# Mutating a minibinder against a Lysobacter OmpA family protein

Our target is an OmpA family protein from Lysobacter, possibly just one domain of it.

Target sequence: MSLLIAGTVMAACACASDRVPESGRDGEDRIVFSDPADFIGVTFKAGRPRAGEAPTIEALQSPVDVKALESDLELLKTAPANIALGTAGFTDSAECSGDACRELSLRRAKFLANWLFSHGIPRSRLSGPKGFGAEQAIGDNTTEEGRARNRRAYISYE

Starting binder: NDEELDALLEEAAALFLERYGDQFDEEQFEQAKFSLYAKFFDYLDEREDEELSDEELMEKLKELVVEVYEEMIAAQQ

Modelled complex:
Amino acid sequence: MSLLIAGTVMAACACASDRVPESGRDGEDRIVFSDPADFIGVTFKAGRPRAGEAPTIEALQSPVDVKALESDLELLKTAPANIALGTAGFTDSAECSGDACRELSLRRAKFLANWLFSHGIPRSRLSGPKGFGAEQAIGDNTTEEGRARNRRAYISYE
Amino acid sequence: NDEELDALLEEAAALFLERYGDQFDEEQFEQAKFSLYAKFFDYLDEREDEELSDEELMEKLKELVVEVYEEMIAAQQ
Repeated sequence: MSLLIAGTVMAACACASDRVPESGRDGEDRIVFSDPADFIGVTFKAGRPRAGEAPTIEALQSPVDVKALESDLELLKTAPANIALGTAGFTDSAECSGDACRELSLRRAKFLANWLFSHGIPRSRLSGPKGFGAEQAIGDNTTEEGRARNRRAYISYE
Repeated sequence: NDEELDALLEEAAALFLERYGDQFDEEQFEQAKFSLYAKFFDYLDEREDEELSDEELMEKLKELVVEVYEEMIAAQQ
């Protein structure tokens, strides 16, 4: 049964490319953390959340993202405390430019972290949020479907 | 430290519930708590280089509790 992943950390970008999670199950009926690729992450409406505006779940692309938040919250509770985790945020290439993309992506990472903290995750559990702007696109920025995938935040290795 | 900040935020959330809890359902309180956390951490980020006492932090949190309440009421209109 020793088919599980060796302890080598893979390059992180792949964990956010697909909204269908791979469960880290150990053969039981419960979901248990195995690596950050198990986190679903959330996606955002264009330009949201805005600077200076109190964040609300209305900033998320759709109700599916609220379910992703709830799933990721429960999964995070199973992650060993010694696994260093934080949040990462991203933009599409059309909603912003330059420094504005870094700022918006940072707001998205903060959105996710603060939502988790307000739902009982200790502040010390997650490292500081990081914004990557329009880097590391996972969808085609020339289509709205691809842009919607790029407007995102997720829990990742620190 | 982080444990002290978590405790102050929980105290502020409890204050919101005590003052306004009969006006809001559980989902609305959840949103209020989220907003409170977000506003408070933005405040701290703007003051990274300052040493703030627990009294100063709680005073700010009490301001934010009122601010969050006012925003939620305004959003209902």

Every structure here, and every verdict on whether binding rises, falls or holds, is computed rather than measured.

## D6F, E30H, F34L and F41Y

We begin by evaluating these four binder mutations for their effect on binding, and the predicted call is unfavorable. On the binder's second helix, F34 nestles against the target's P55, T56, F111, N114 and W115. The smaller leucine no longer reaches T56, and H30 drops the glutamate's hydrogen bond to the target's H119. Either could contribute, so the starting design remains our baseline, the best so far.

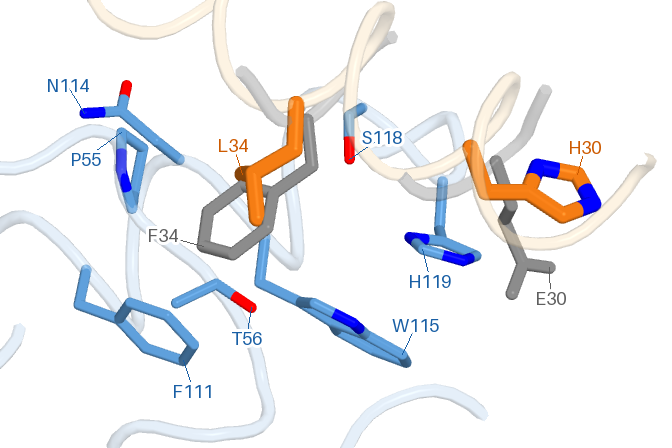
F34L and E30H beside the target's P55, F111, W115 and H119, with old side chains gray, new ones orange and target residues blue. In every panel, a dashed line is a polar contact in that particular model; the text counts only contacts that most of the models share.

## D2I, Q31Y, A38Y and E71L

The model suggests that this mutant has much lower affinity, and it cannot place the binder confidently. In the baseline, little A38 sits against the target's P55 and N114, where tyrosine may be hard to fit. The mutant also replaces D2, which pairs with the target's R123, and Q31, which hydrogen-bonds to the target's backbone at P55 and I57.

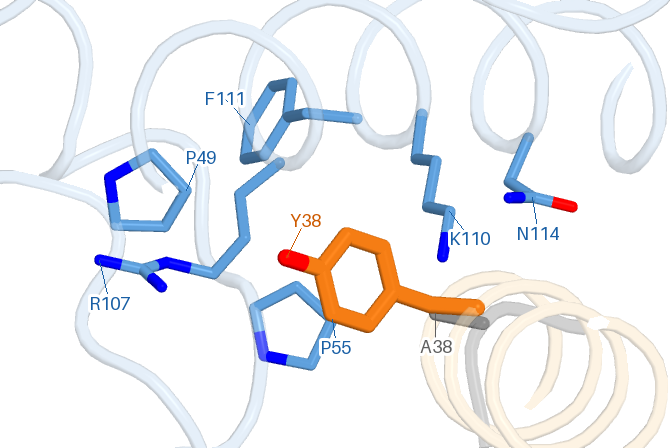
A38Y with the target's P55, K110, F111 and N114.

## D2E, Q31N and S35A

With these three, predicted association deteriorates sharply. Asparagine is one carbon shorter than Q31, and both backbone hydrogen bonds disappear, which suggests that reach matters. On the first helix, E2 trades the salt bridge to the target's R123 for hydrogen bonds. Even conservative substitutions can rearrange an interface.

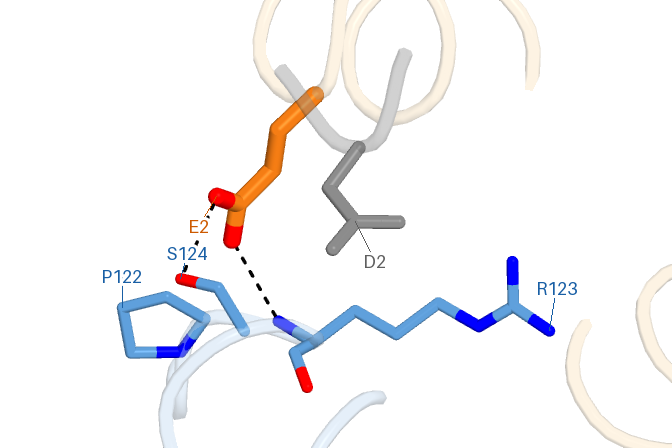
D2E with the target's P122, R123 and S124.

## D6F, Y37H and F41Y

We evaluate this trio, and the computed call is strongly unfavorable. H37 still lies against the target's F117 and S118, and Y41 against its F117 and R123. Perhaps these more polar rings suit F117 less well. Binder D2 also loses its salt bridge, though D45 gains one, so the contacts offer no clear explanation.

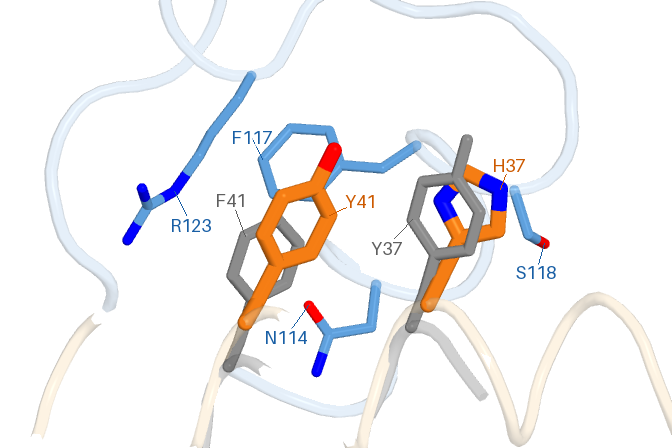
F41Y and Y37H with the target's F117, S118 and R123.

## Y37L, F41I and E71Q

The model suggests that these mutations leave affinity far lower. Both new aliphatic side chains reach the target's F117, but I41 misses its R123, and binder D45 loses its salt bridge to K110. Q71, on the third helix, gains a hydrogen bond to the target's A54 backbone. Flat rings may simply cover the F117 patch better.

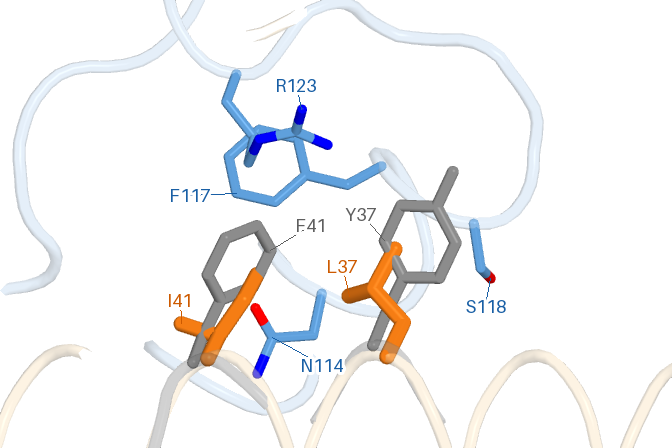
Y37L and F41I with the target's N114, F117, S118 and R123.

## A14E, F29Y and V66E

With these, modelled association improves. None of the three positions steadily touches the target, before or after, and binder Q31 even loses its bond to I57. The contacts don't explain the gain, though an indirect effect on the binder's fold is possible. We carry all three forward as the new baseline.

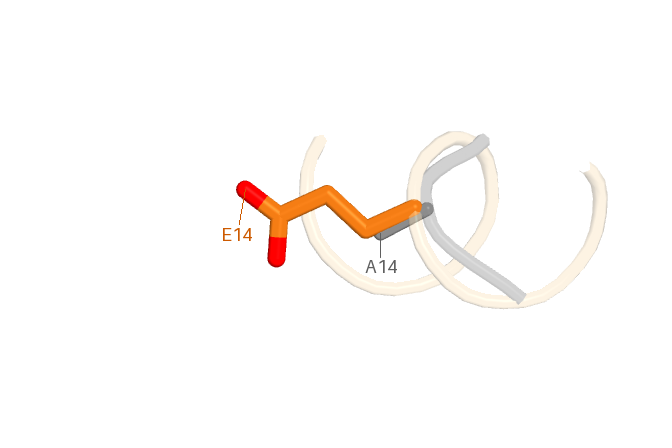
A14E, with no target residue close enough to draw.

## E30V, Q31E, S35A and D42E

Evaluated for binding, this set draws an unfavorable prediction. V30 rests on the target's H119, and E42 preserves D42's salt bridge to its K110. But E31 loses hold of the target's P55 and T56. Glutamine's amide can donate a hydrogen bond to a backbone carbonyl and glutamate's carboxylate cannot, a plausible source of the decline.

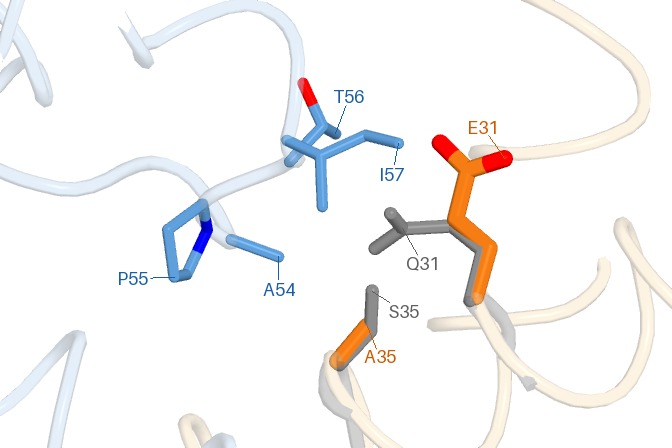
Q31E and S35A with the target's A54, P55, T56 and I57.

## L5E, D45E and Q76M

The model suggests that this mutant leaves affinity about where it was. Binder L5 only grazes the target's R123, whereas E5 forms a salt bridge with it. E45 keeps the bridge to the target's K110, while binder D42 loses its own. Gains and losses may cancel, and we keep the baseline.

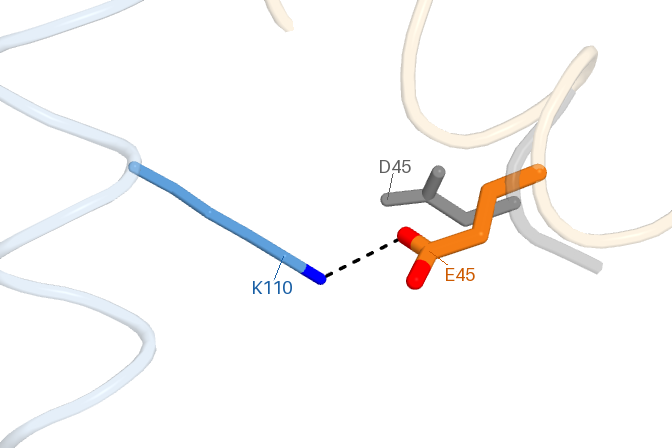
D45E with the target's K110.

## L9V, E10A and D45E

With this combination, predicted association holds, and the baseline stays. Positions 9 and 10 have no steady target contact in either form. Again E45 pairs with the target's K110 while D42 lets go, so the longer acid appears tolerable without offering an advantage.

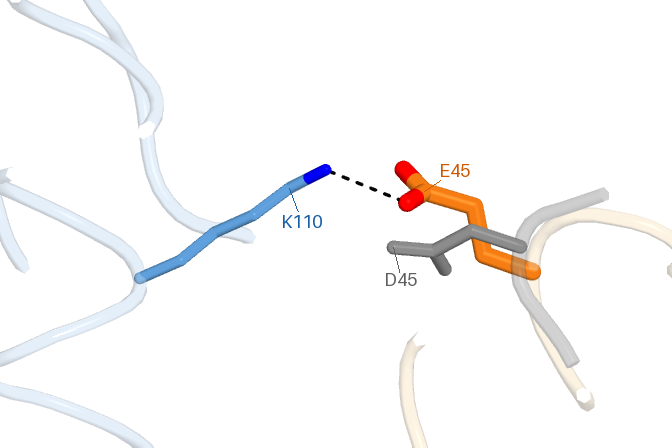
D45E with the target's K110.

## D2K, L5E, L9V and E10A

We evaluate these four, and the predicted call is favorable. K2 gives up aspartate's salt bridge but still rests against the target's R123 and S124, while E5 supplies a bridge to R123. Binder K33 also gains a hydrogen bond to the target's S118 backbone.

We have seen L5E, L9V and E10A in neutral mutants, so D2K is the newcomer, though it is never tested alone. Perhaps the acid is better placed about a helical turn along. All four enter the baseline.

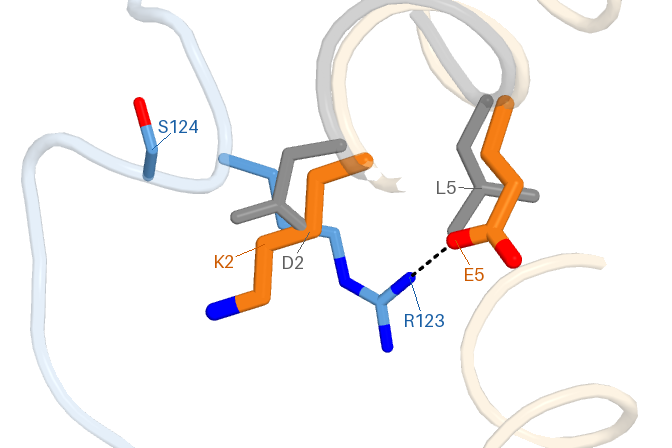
D2K and L5E with the target's R123 and S124.

## K2Y, K33G, F34D and Y37W

The model suggests that these leave affinity much lower, and it finds no reliable binding arrangement. Aspartate puts a charge where F34 meets a largely hydrophobic patch of the target. Glycine removes the side chain that bonds to the target's S118 and may also loosen the helix.

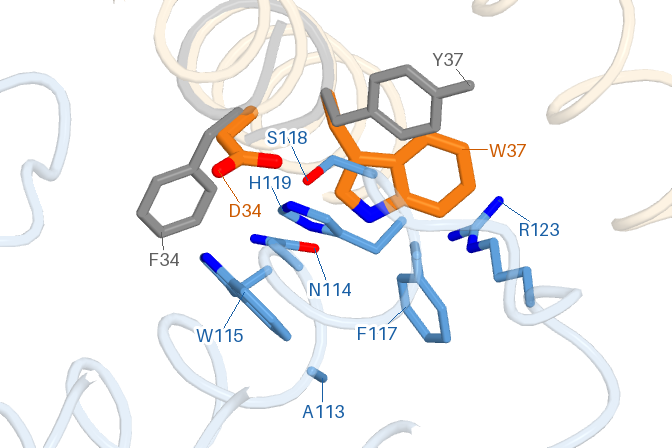
F34D and Y37W, superimposed on the baseline's pose, with the target's W115, F117 and S118.

## E5D, Q31L, F34W and L44D

With this set, modelled association falls steeply. W34 keeps all of phenylalanine's partners and adds a hydrogen bond to the target's F111 backbone, and D44 pairs with its R123. However, the shorter D5 loses its bridge to R123, and L31 cannot hydrogen-bond to P55. Those losses, or tryptophan's bulk, may outweigh the additions.

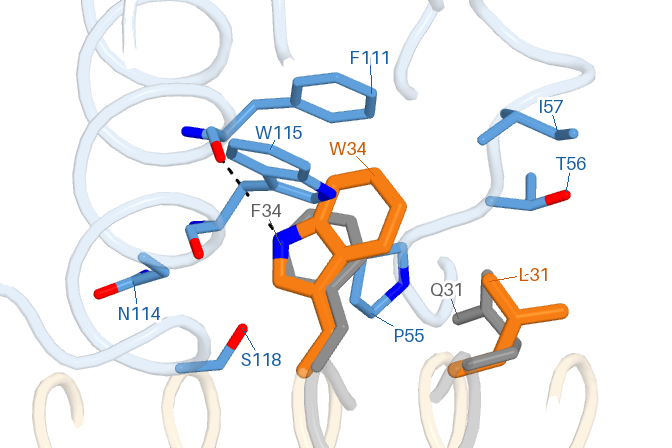
F34W and Q31L with the target's P55, T56, F111 and W115.

## A38M, K39E, F41Y and D45N

Here the computed call on binding is strongly unfavorable. Uncharged N45 loses the salt bridge to the target's K110. M38 extends to that lysine, but binder F34 loses touch with the target's T56. As with tyrosine, a larger residue at 38 may keep the helix from settling.

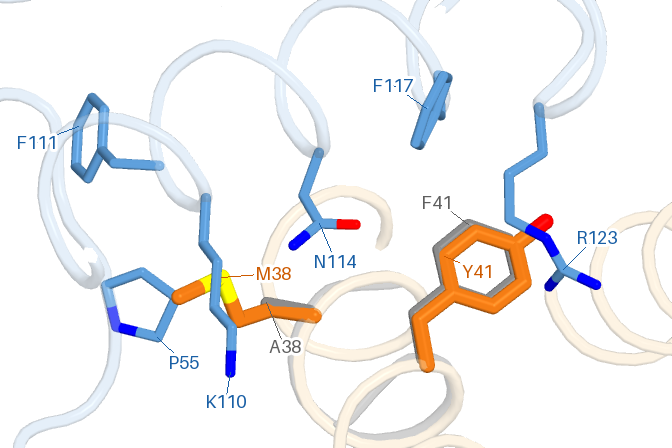
A38M and F41Y with the target's P55, K110, N114 and F117.

## K2R, E5D, F34E and S35T

The model suggests that this mutant's affinity is far below the baseline's. E34 hydrogen-bonds to the target's W115 but abandons P55, T56, F111 and N114, as we might expect of a charge on a hydrophobic patch. Binder Q31 loses its grip, R2 makes no steady contact, and D5 again falls short of a salt bridge.

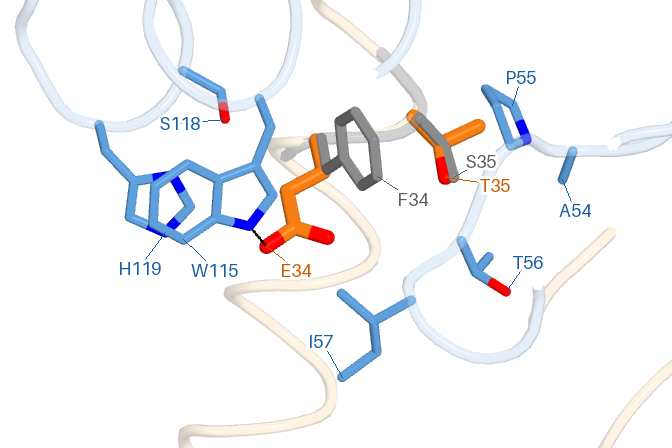
F34E and S35T with the target's P55, T56, W115 and H119.

## Q31F, S35N, L44W and D45N

With these mutations, predicted association deteriorates badly, and the binder's placement becomes uncertain. F31 lacks the amide that bonds to the target's P55, and N45 lacks the charge that pairs with its K110. Losing both could matter, as could the added bulk at 35 and 44.

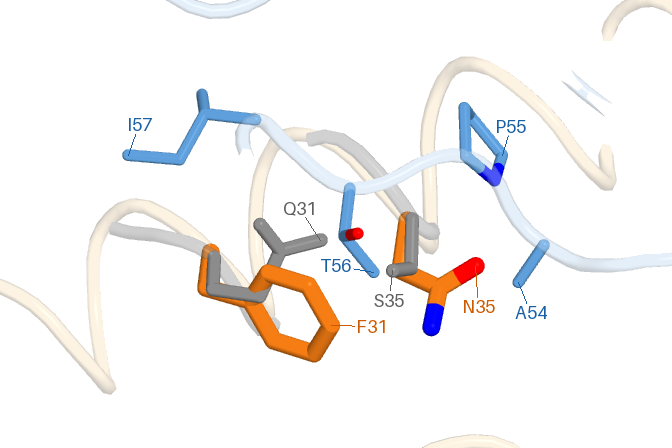
Q31F and S35N, superimposed on the baseline's pose, with the target's A54, P55, T56 and I57.

## D6E, F34M, S35T and F41L

We evaluate this group, and the prediction is strongly unfavorable, with no trustworthy docked structure. Positions 34 and 41 stay hydrophobic but lose their rings, which hints that shape matters too. The mutant also lengthens D6, which hydrogen-bonds to the target's R123 backbone in the baseline.

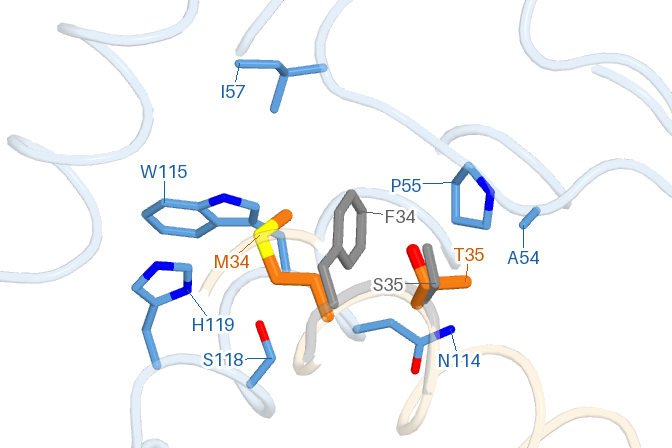
F34M and S35T, superimposed on the baseline's pose, with the target's P55, N114 and W115.

## E30F, F41V, D45A and E71L

The model suggests that these four leave affinity lower than before. V41 touches the target's N114 instead of F117 and R123, and A45 cannot pair with its K110. F30 and L71 only brush the target, like the glutamates they replace, so positions 41 and 45 are the likelier causes.

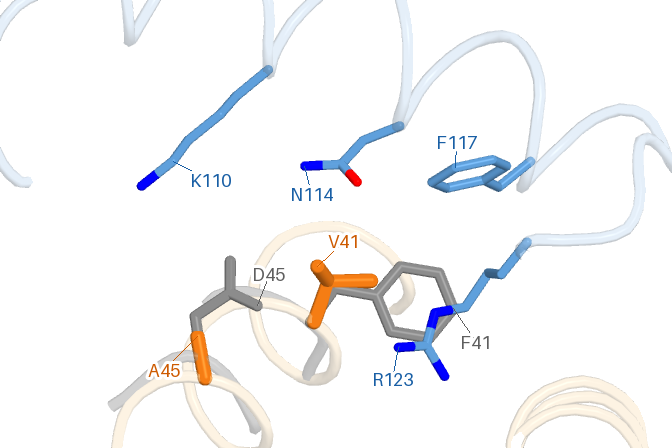
F41V and D45A with the target's K110, N114, F117 and R123.

## What this target wants

Our best design carries D2K, L5E, L9V, E10A, A14E, F29Y and V66E. It is predicted to bind better than the starting design, with a confidently modelled interface.

Final binder: NKEEEDALVAEAAELFLERYGDQFDEEQYEQAKFSLYAKFFDYLDEREDEELSDEELMEKLKELVEEVYEEMIAAQQ

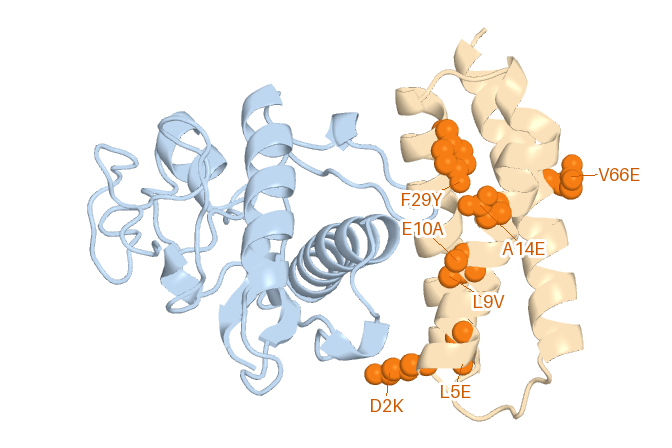
The final complex, with the target pale blue, the binder pale orange and the mutated side chains as orange spheres.

Because mutations always come in groups, each preference is an inference. The predictions favor an aromatic face on the binder's second helix: F34 against the target's P55, F111 and W115, with Y37 and F41 over its F117. Alongside, they favor a small A38, Q31 to hydrogen-bond to the target's P55 backbone, and K33 to reach its S118.

Around that core, they favor acids at binder positions 42 and 45 for the target's K110, with either aspartate or glutamate tolerated at 45. For the target's R123, they favor glutamate over aspartate at 5, accompanied by K2 and D6.

They argue against charge at 34, bulk at 38, a neutral residue at 45, and replacing Q31 or the three aromatics, even with close relatives. Both predicted gains leave those core residues in place and change the binder's edge or positions away from the target.